# Exploring substitutions in a nanobody against a HAD-IA family hydrolase

The target was a HAD-IA family hydrolase from Bacillota.

Target sequence: MYKYLLIDFDGTMGETQETILEAFHTAIKEEGLQMPDDSDIKATIGLPLNPSFKKLFPGINDSKADELVKLYQKFYLQKCFSTLKPMPGLVETLEILKKEGKKMAVVSSRMTYLIVQLCDTLHIKDYFDCFIGQELVKKPKPFKDMAELAMTVLGAYKRETIMIGDTHFDIAMGNNCGIDTCWASYGYGKKETVEVDDPTYTIERFSDLTKIVK

Starting nanobody, numbered sequentially along the chain: QVQLVESGGGSVQAGGSLRLSCVASGDTSSILLMGWFRQAPGKEREGVAALLVRLDITYYADSVKGRFTVSLDNAKNTVYLQMNSLKPEDTALYYCAAIVRVGGSGFYAGSELYWGQGTQVTVSA

Predicted complex (target, then binder):
């Protein structure tokens, strides 16, 4: 049924939330800004960092948002490779999917170089046929751009393609591209937010993906 | 702005080789990715091979792995596609493509995708 899998990284394949939150906290504290609730910070996971900071601090300009992005990246990169953990069953599941002839792309709001380095750290890089980060497209999630580029690189038909992700940004992107979607409910997205996007499938662990894409 | 001009297409017997070239001109310092896509009659355009210019990471379609090689000559702003062991199934119009960083604010407007005119490759049985 599905031959082409577009897969988000954070909260879908990688357990990254604690280090993301720490990097946000450290960057915001360094700039002397009022600390938002963790729930507000978590709701931005899946967006590029500049829009994330502008959502957390309405009224800051692009220059200030970019300063926060630089601080975030500095602190995140200090720890991300040593704290990165795979979601349970990740490697075993990717092995099955590859043996079944699935074509897989990582589609993430991170920069492409970092996606590749994180996948390499988890020893999963070689399962993927391409990596699409935010710098390769005109518009970020939830616009169709990243999914559409991944499909173009893979030569994918819409009817054979599924977007797998944990947040609203992933499911809405799949919808905007006109492809089926799979919500990774174990990740960082909130049920009430993602339900509005009406995902085609929901999985409670990454390994359930093999049942959906056969 | 970037312009892309392909060359090197043509007709060849199965088992033969061709080398495609694509010269980029204009604001080439903002190019993030260069690559090759193809479209056979009645099919959608598909990726063939691409490279991330500054990361030295290459992508290949499974159907061409081991037979095609993408490379870049930075001094000439030229991307090449060496196509060996060609098959009739490789017959297509081959397009050079580039992803170019663009400035912006408001919505994140990161990059634009530019296409060449295409060069025909025909592989006879």
């Amino acid at each position: 049924m599905y031959k082409y899998l577009l897969i988000d990284f954070d909260g879908t394949m990688g357990e990254t939330q604690e280090t993301i939150l720490e990097a946000f906290h450290t960057a915001i504290k360094e700039e002397g800004l009022q600390m938002p609730d963790d729930s507000d910070i978590k709701a931005t996971i899946g967006l590029p960092l500049n829009p994330s900071f502008k959502k957390l601090f309405p009224g800051i300009n692009d220059s200030k948002a970019d300063e926060l992005v630089k601080l975030y990246q500095k602190f995140y990169l200090q720890k991300c490779f040593s704290t990165l953990k795979p979601m349970p069953g990740l490697v075993e599941t990717l092995e099955i999917l590859k043996k079944e002839g699935k074509k897989m792309a990582v589609v993430s709001s991170r920069m492409t170089y970092l996606i590749v380095q994180l996948c390499d750290t988890l020893h999963i890089k070689d399962y993927f046929d391409c990596f699409i980060g935010q710098e390769l497209v005109k518009k970020p999630k939830p616009f169709k751009d990243m999914a559409e580029l991944a499909m173009t690189v893979l030569g994918a038909y819409k009817r054979e393609t599924i977007m797998i992700g944990d947040t609203h940004f992933d499911i809405a992107m799949g919808n905007n591209c006109g492809i089926d979607t799979c919500w990774a409910s174990y990740g960082y997205g909130k049920k009430e937010t993602v339900e509005v996007d009406d995902p085609t499938y929901t999985i409670e662990r990454f390994s359930d993906l093999t049942k959906i894409v056969k | 702005q970037v312009q892309l001009v392909e060359s090197g297409g043509g007709s060849v017997q199965a088992g033969g080789s061709l080398r495609l070239s694509c010269v980029a001109s204009g604001d080439t310092s903002s190019i993030l990715l260069m690559g090759w896509f193809r479209q056979a009659p009645g099919k959608e355009r598909e990726g063939v091979a691409a490279l991330l210019v500054r990361l030295d990471i290459t992508y290949y379609a499974d159907s061409v792995k081991g037979r095609f090689t993408v490379s870049l000559d930075n001094a000439k702003n030229t991307v090449y596609l060496q196509m060996n062991s060609l098959k009739p199934e490789d017959t297509a119009l081959y397009y050079c493509a580039a992803i170019v960083r663009v400035g912006g604010s408001g919505f994140y407007a990161g990059s634009e995708l530019y296409w060449g005119q295409g060069t025909q490759v025909t592989v006879s049985a």

All structures and binding effects described here were computed, not measured.

## Step 1: S111Q

The binder's S111, in the CDR3 loop, lay against target L136 and V137 and hydrogen-bonded to the backbone of E135, V137 and K138. Adding S111Q was predicted to make binding far weaker. No reliable binding pose emerged, perhaps because glutamine was too long for a spot where the two backbones met. The starting design remained the parent sequence, the best so far and the basis for the next step.

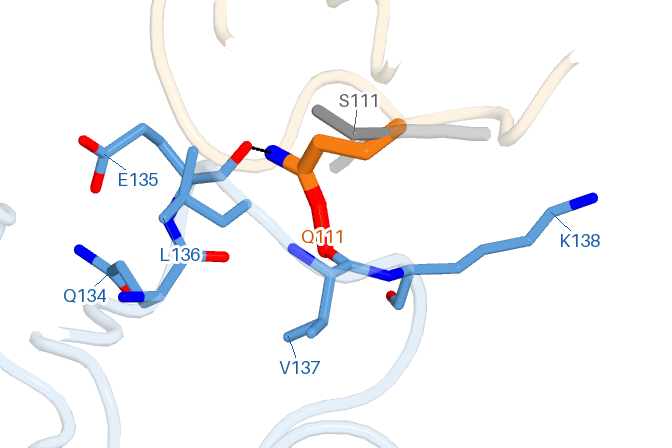
S111Q beside target Q134 to K138, with the old side chain in gray, the new one in orange and target residues in blue. Each close-up shows one of several predicted models, with close polar atoms joined by dashes; the description keeps to bonds found in a majority of the models.

## Step 2: L32V and S105R

The binder's L32, in CDR1, touched target E135 and L136, while S105 in CDR3 had no consistent partner. The sequence containing L32V and S105R bound far more loosely in the model and could not be placed with confidence. Valine may have lacked leucine's reach, or arginine may have crowded the loop.

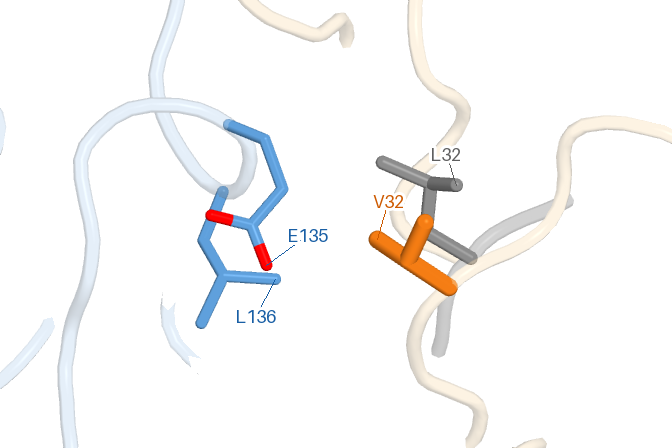
L32V beside target E135 and L136.

## Step 3: I57D and Y59G

In CDR2, I57 rested on target V116, and Y59 touched target C130 and hydrogen-bonded to the F131 backbone. Carrying I57D and Y59G, the binder formed a far weaker predicted interaction than the parent sequence, with no dependable pose. Either a charge beside the nonpolar V116 or the loss of the aromatic ring could have been responsible.

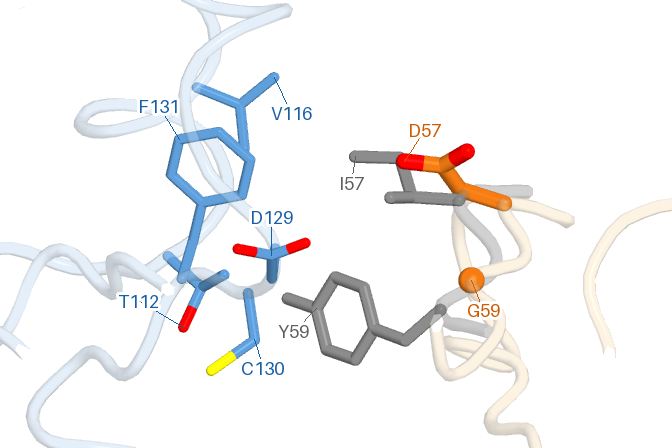
I57D and Y59G laid onto the earlier design's pose, near target V116, C130 and F131.

## Step 4: I99M

I99 in CDR3 sat against target L136 and L149. As a result of I99M, much of the predicted affinity was lost, and the pose became uncertain. Methionine is also hydrophobic, so the compact, branched shape of isoleucine probably mattered.

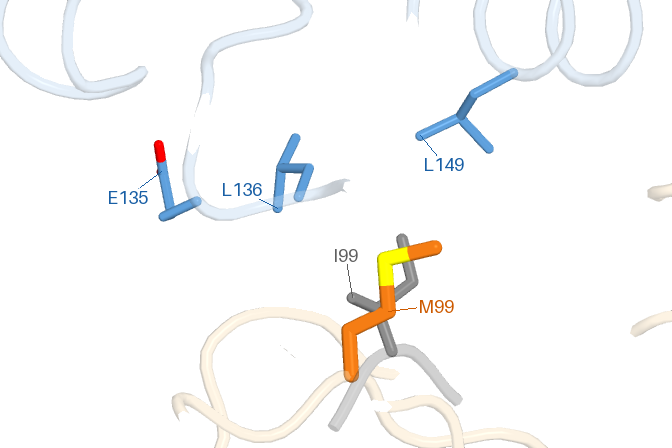
I99M beside target E135, L136 and L149.

## Step 5: G106K

G106 in CDR3 made no lasting contact with the target. Adding G106K was expected to make binding tighter, and this variant became the parent sequence.

The lysine lay near target K70, a like charge, which did not explain the gain. However, binder S105 gained a hydrogen bond to target D66 and binder F107 settled against the same residue, while binder K65 lost its salt bridge to target D129. Replacing a flexible glycine may have favored a loop shape that brought its neighbors into contact.

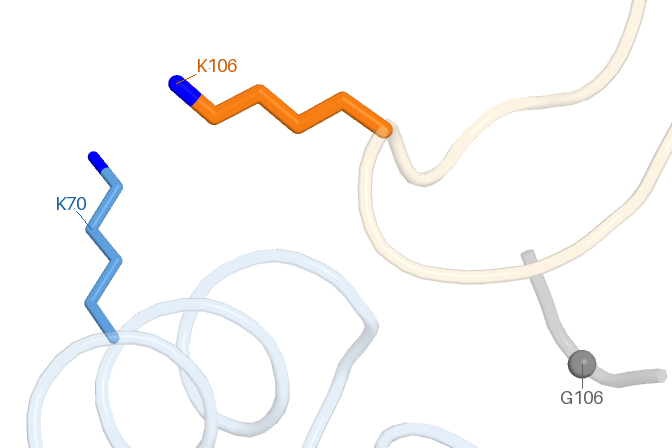
G106K near target K70, with the old binder laid onto the new pose.

## Step 6: Y59N

In the new parent sequence, Y59 touched target C130 and V153 and hydrogen-bonded to the V153 backbone. The sequence containing Y59N was predicted to bind far more loosely and yielded no trustworthy pose. Asparagine can form hydrogen bonds too, which suggested that tyrosine's reach and ring surface were important.

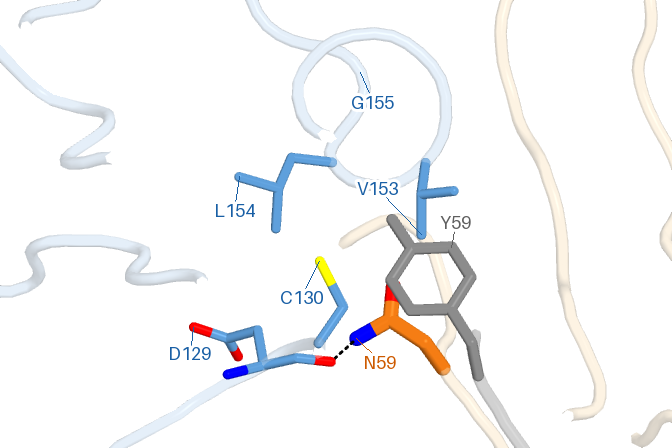
Y59N near target D129, C130 and V153.

## Step 7: I57F and F107L

The binder's I57 contacted target V116. Its F107 lay across target D66, V69, K70 and Q73 and made a backbone hydrogen bond to Q134. With I57F and F107L, the modelled interaction was far weaker than that of the parent sequence, and no clear pose was found. Extra bulk at position 57 and the missing ring at 107 were both possible causes.

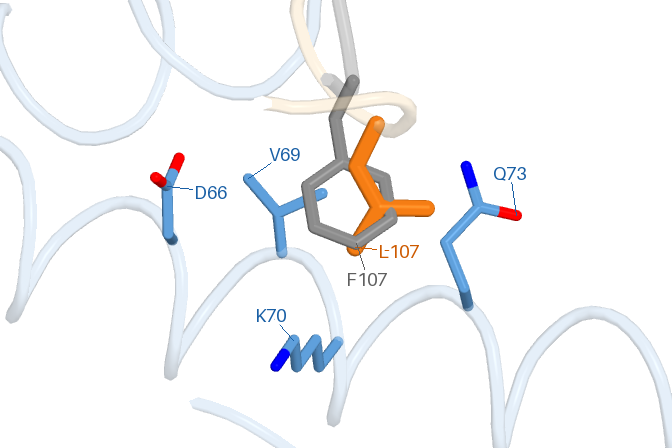
F107L beside target D66, V69, K70 and Q73.

## Step 8: A109P and S111G

In CDR3, A109 touched target V137, and S111 still ran along target E135 to K138. As a result of A109P and S111G, predicted affinity was gained, and both substitutions were carried forward.

P109 rested on target M111 and E135, while G111 made backbone-to-backbone hydrogen bonds with target E135, V137 and K138. Binder L32 and E112 lost their packing against target L136 and K138, respectively. Proline may have stiffened the loop and glycine may have eased the backbones together, but neither was tested alone.

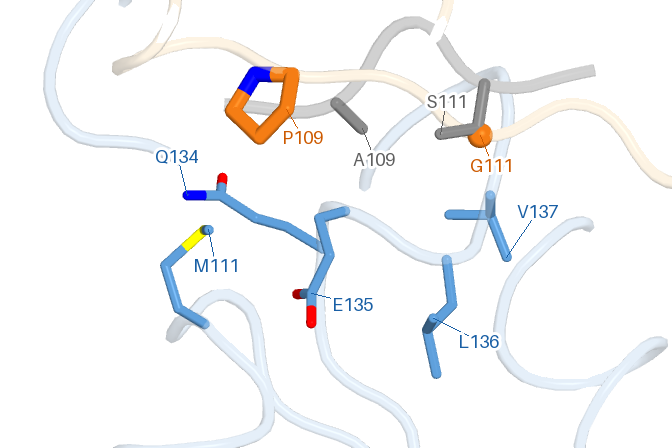
A109P and S111G near target M111, E135, L136 and V137.

## Step 9: G110K

The binder's G110 only grazed target E135 and V137. Adding G110K made the computed binding tighter, giving a new parent sequence.

K110 lay against target K138. Binder E44 and Y108 gained contacts with target G155 and Q134, respectively, while binder Y59 left target C130 and F107 left target Q73. Since both lysines are positive, the benefit more likely came from their hydrocarbon stems packing together, or from a steadier loop, than from their charges.

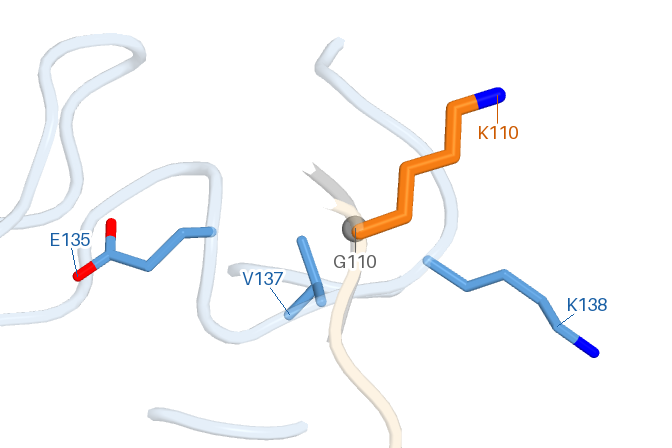
G110K beside target E135, V137 and K138.

## Step 10: G111L

The binder's G111 held target E135, V137 and K138 through backbone hydrogen bonds. The sequence containing G111L bound far more loosely in the prediction, without a convincing pose. Nonpolar leucine had now fared like polar glutamine, pointing to size as the problem.

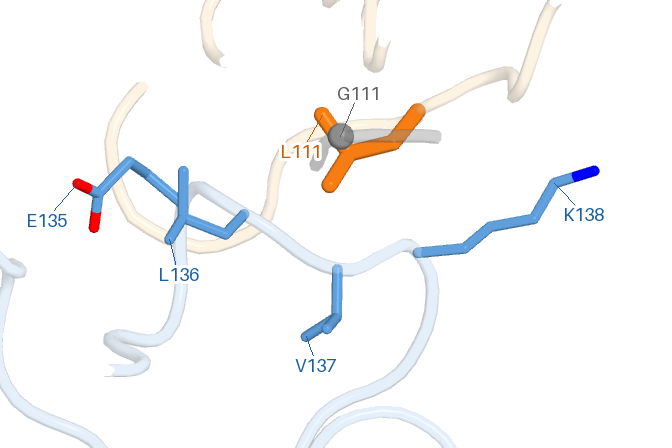
G111L beside target E135 to K138.

## Step 11: Y59R and Y108D

The binder's Y59 now leaned on target F131, and its Y108 on target P48, N50, P51 and Q134. Carrying Y59R and Y108D, the binder formed a far weaker predicted interaction than the parent sequence. It shifted position, and neither new residue kept a stable contact. Charged groups probably suited these ring-binding surfaces poorly, although the loss of Y59 alone might have been enough.

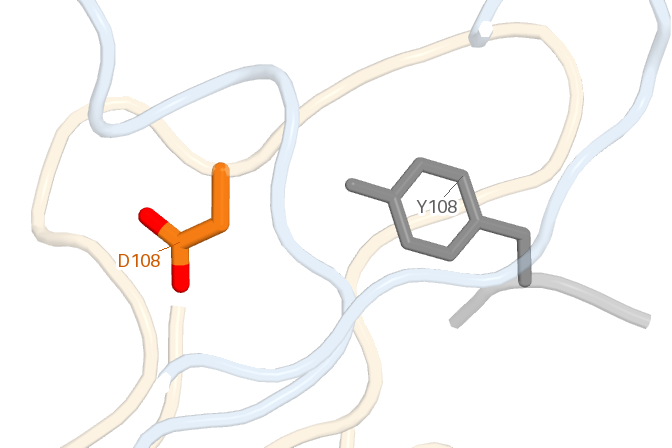
Y108D with the old binder laid onto the new pose and no target residue near enough to draw.

## Step 12: I99L

The binder's I99 was in contact with target L136. With I99L, predicted affinity was lost, though less severely than with I99M. Leucine still touched L136, and binder Y59 moved from target F131 to V153. These contacts did not clearly explain the loss, but both substitutions were consistent with a preference for isoleucine's branching next to the backbone.

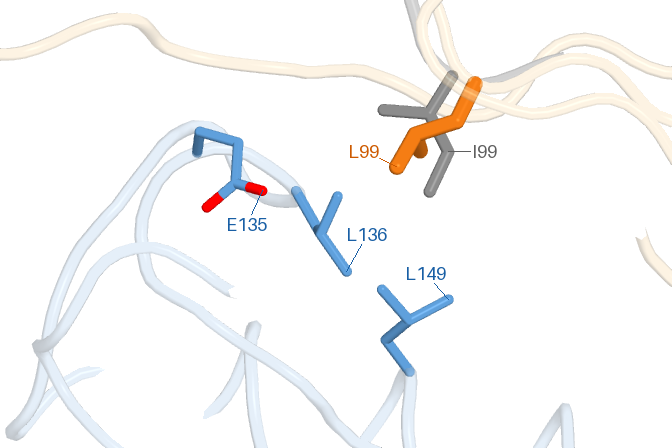
I99L beside target E135, L136 and L149.

## Step 13: Y108F

The binder's Y108 lay among target P48, N50, P51 and Q134. Adding Y108F was expected to make little difference to binding, and the parent sequence was kept. Phenylalanine preserved those contacts and also reached target P140, so the hydroxyl group appeared dispensable.

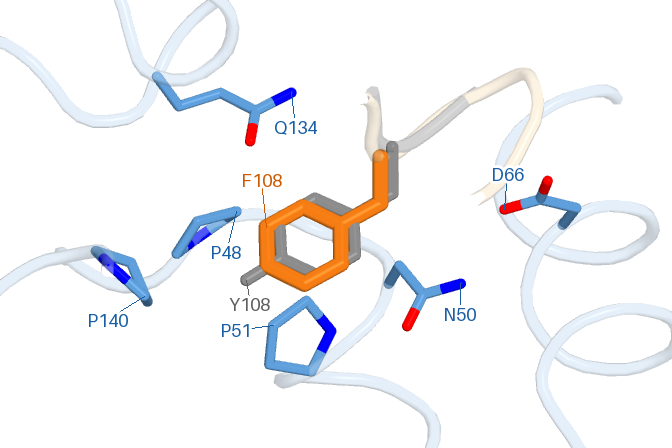
Y108F among target P48, N50, P51, Q134 and P140.

## Step 14: Y108N

Y108N replaced the same ring, beside target P48, N50, P51 and Q134, with a small amide. The resulting sequence bound with roughly unchanged predicted tightness and was not adopted. Asparagine hydrogen-bonded to target N50 and Q134, and binder Y59 regained target C130. The polar bonds may have made up for the lost packing against the prolines.

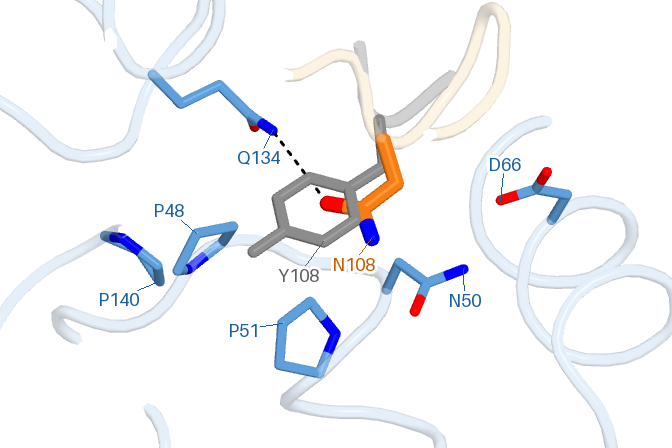
Y108N among target P48, N50, P51 and Q134.

## Step 15: F107Y and K110R

The binder's F107 covered target D66, V69 and K70, with a backbone hydrogen bond to D66, and its K110 touched target K138. Carrying F107Y and K110R, the binder formed a modelled interaction that about matched that of the parent sequence, which was retained. Both new residues kept the same packing partners, as might be expected of conservative substitutions. The hydrogen bond from position 107 disappeared, and binder Y59 picked up target C130.

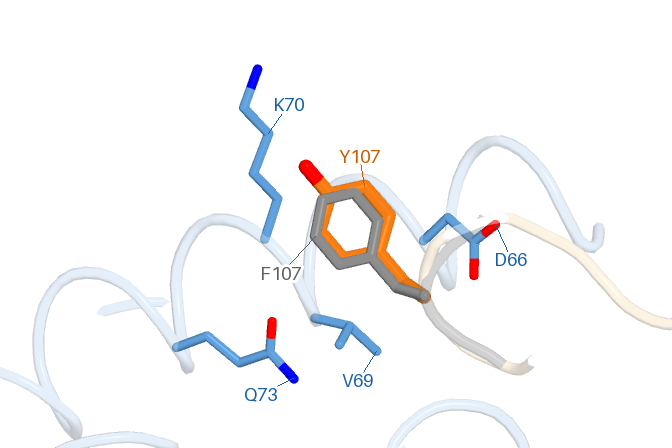
F107Y beside target D66, V69, K70 and Q73.

## Step 16: G111M

The binder's G111 paired with the backbone of target E135, V137 and K138. As a result of G111M, predicted affinity fell sharply.

Methionine touched target L136, V137 and K138, but the backbone hydrogen bonds were gone and the binder had moved. Its L32, L52 and Y59 gained contacts, while framework residues F37 and G47 let go of target V153, and E44 of target G155. The side chain probably wedged the backbones apart, at a cost that extra packing could not repay.

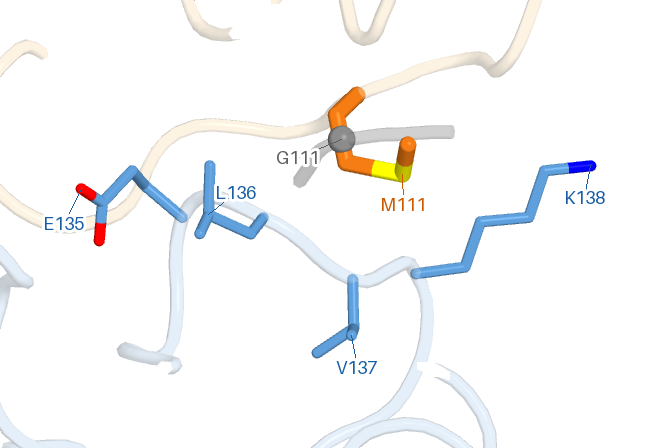
G111M beside target E135 to K138.

## Step 17: F107L

The binder's F107, resting on target D66, V69 and K70, was changed to leucine, this time alone. Adding F107L left predicted binding about the same, and the parent sequence stayed.

Leucine kept those contacts and the backbone hydrogen bond to D66, while binder S105 gained a hydrogen bond to target N50 and a contact with target D62. The ring therefore seemed unnecessary. This made I57F the likelier cause of the loss in step 7, although the parent sequence had changed since then.

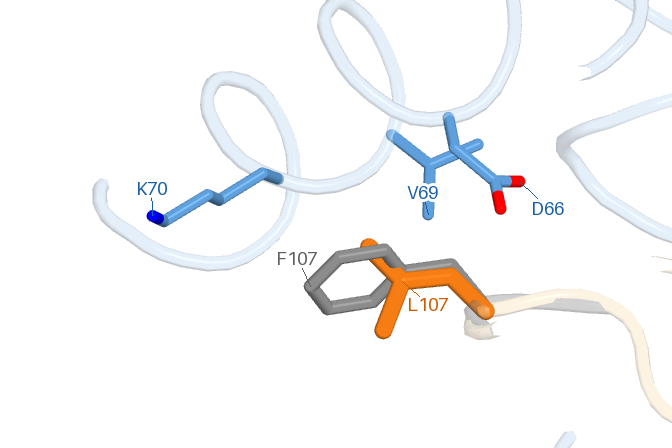
F107L beside target D66, V69 and K70.

## Step 18: F107W and G111N

The binder's F107 faced the target helix bearing D66, V69 and K70, and its G111 bonded to the target loop at E135, V137 and K138. The sequence containing F107W and G111N was predicted to bind far more loosely, and its placement was unreliable. G111N was a likely cause, given the other large side chains tried there, but tryptophan could have contributed.

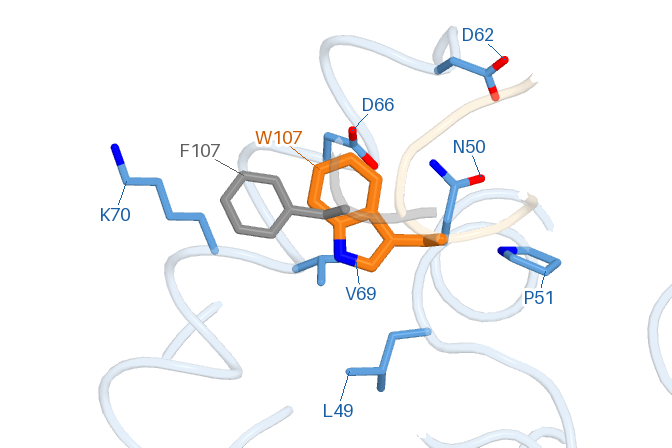
F107W laid onto the earlier design's pose, near target N50, D62, D66, V69 and K70.

## The final design

The best design was the parent sequence from step 9, carrying G106K, A109P, G110K and S111G, all in CDR3. It had a confidently modelled interface and was predicted to bind far more tightly than the starting nanobody.

Final sequence: QVQLVESGGGSVQAGGSLRLSCVASGDTSSILLMGWFRQAPGKEREGVAALLVRLDITYYADSVKGRFTVSLDNAKNTVYLQMNSLKPEDTALYYCAAIVRVGGSKFYPKGELYWGQGTQVTVSA

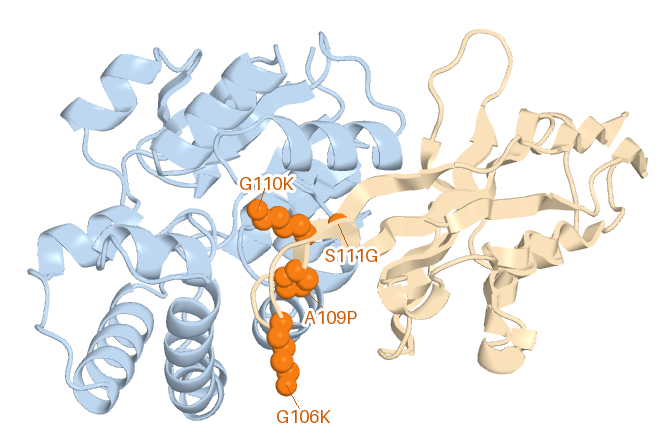
The whole final complex, with the target in pale blue, the binder in pale orange and side chains that differ from the start as orange spheres.

## What this target wants from a binder

The predictions favored a CDR3 whose backbone paired closely with the target loop from E135 to K138. That called for a very small residue at binder position 111, with glycine in the best design alongside proline at 109. Lysines at 106 and 110 each outperformed glycine, possibly by steadying the loop.

Two binder positions allowed some choice. Position 107 accepted phenylalanine, leucine or tyrosine against the target helix at D66, V69 and K70. Position 108 accepted either an aromatic ring against target P48 and P51 or an asparagine bonding to target N50 and Q134.

Elsewhere, the predictions favored isoleucine at binder position 99, against target L136, and tyrosine at 59, near target F131. The framework also contributed, though it was never varied: F37, E44 and G47 met the target between T152 and Y157, and D62 formed salt bridges with target K98 and K103.

The binder's L32 and I57 were changed only in unfavorable pairs, so keeping them is a precaution. The changes the predictions most clearly disfavored were replacing the Y59 ring, reshaping I99 even with another hydrophobic residue, and putting a side chain larger than serine at position 111.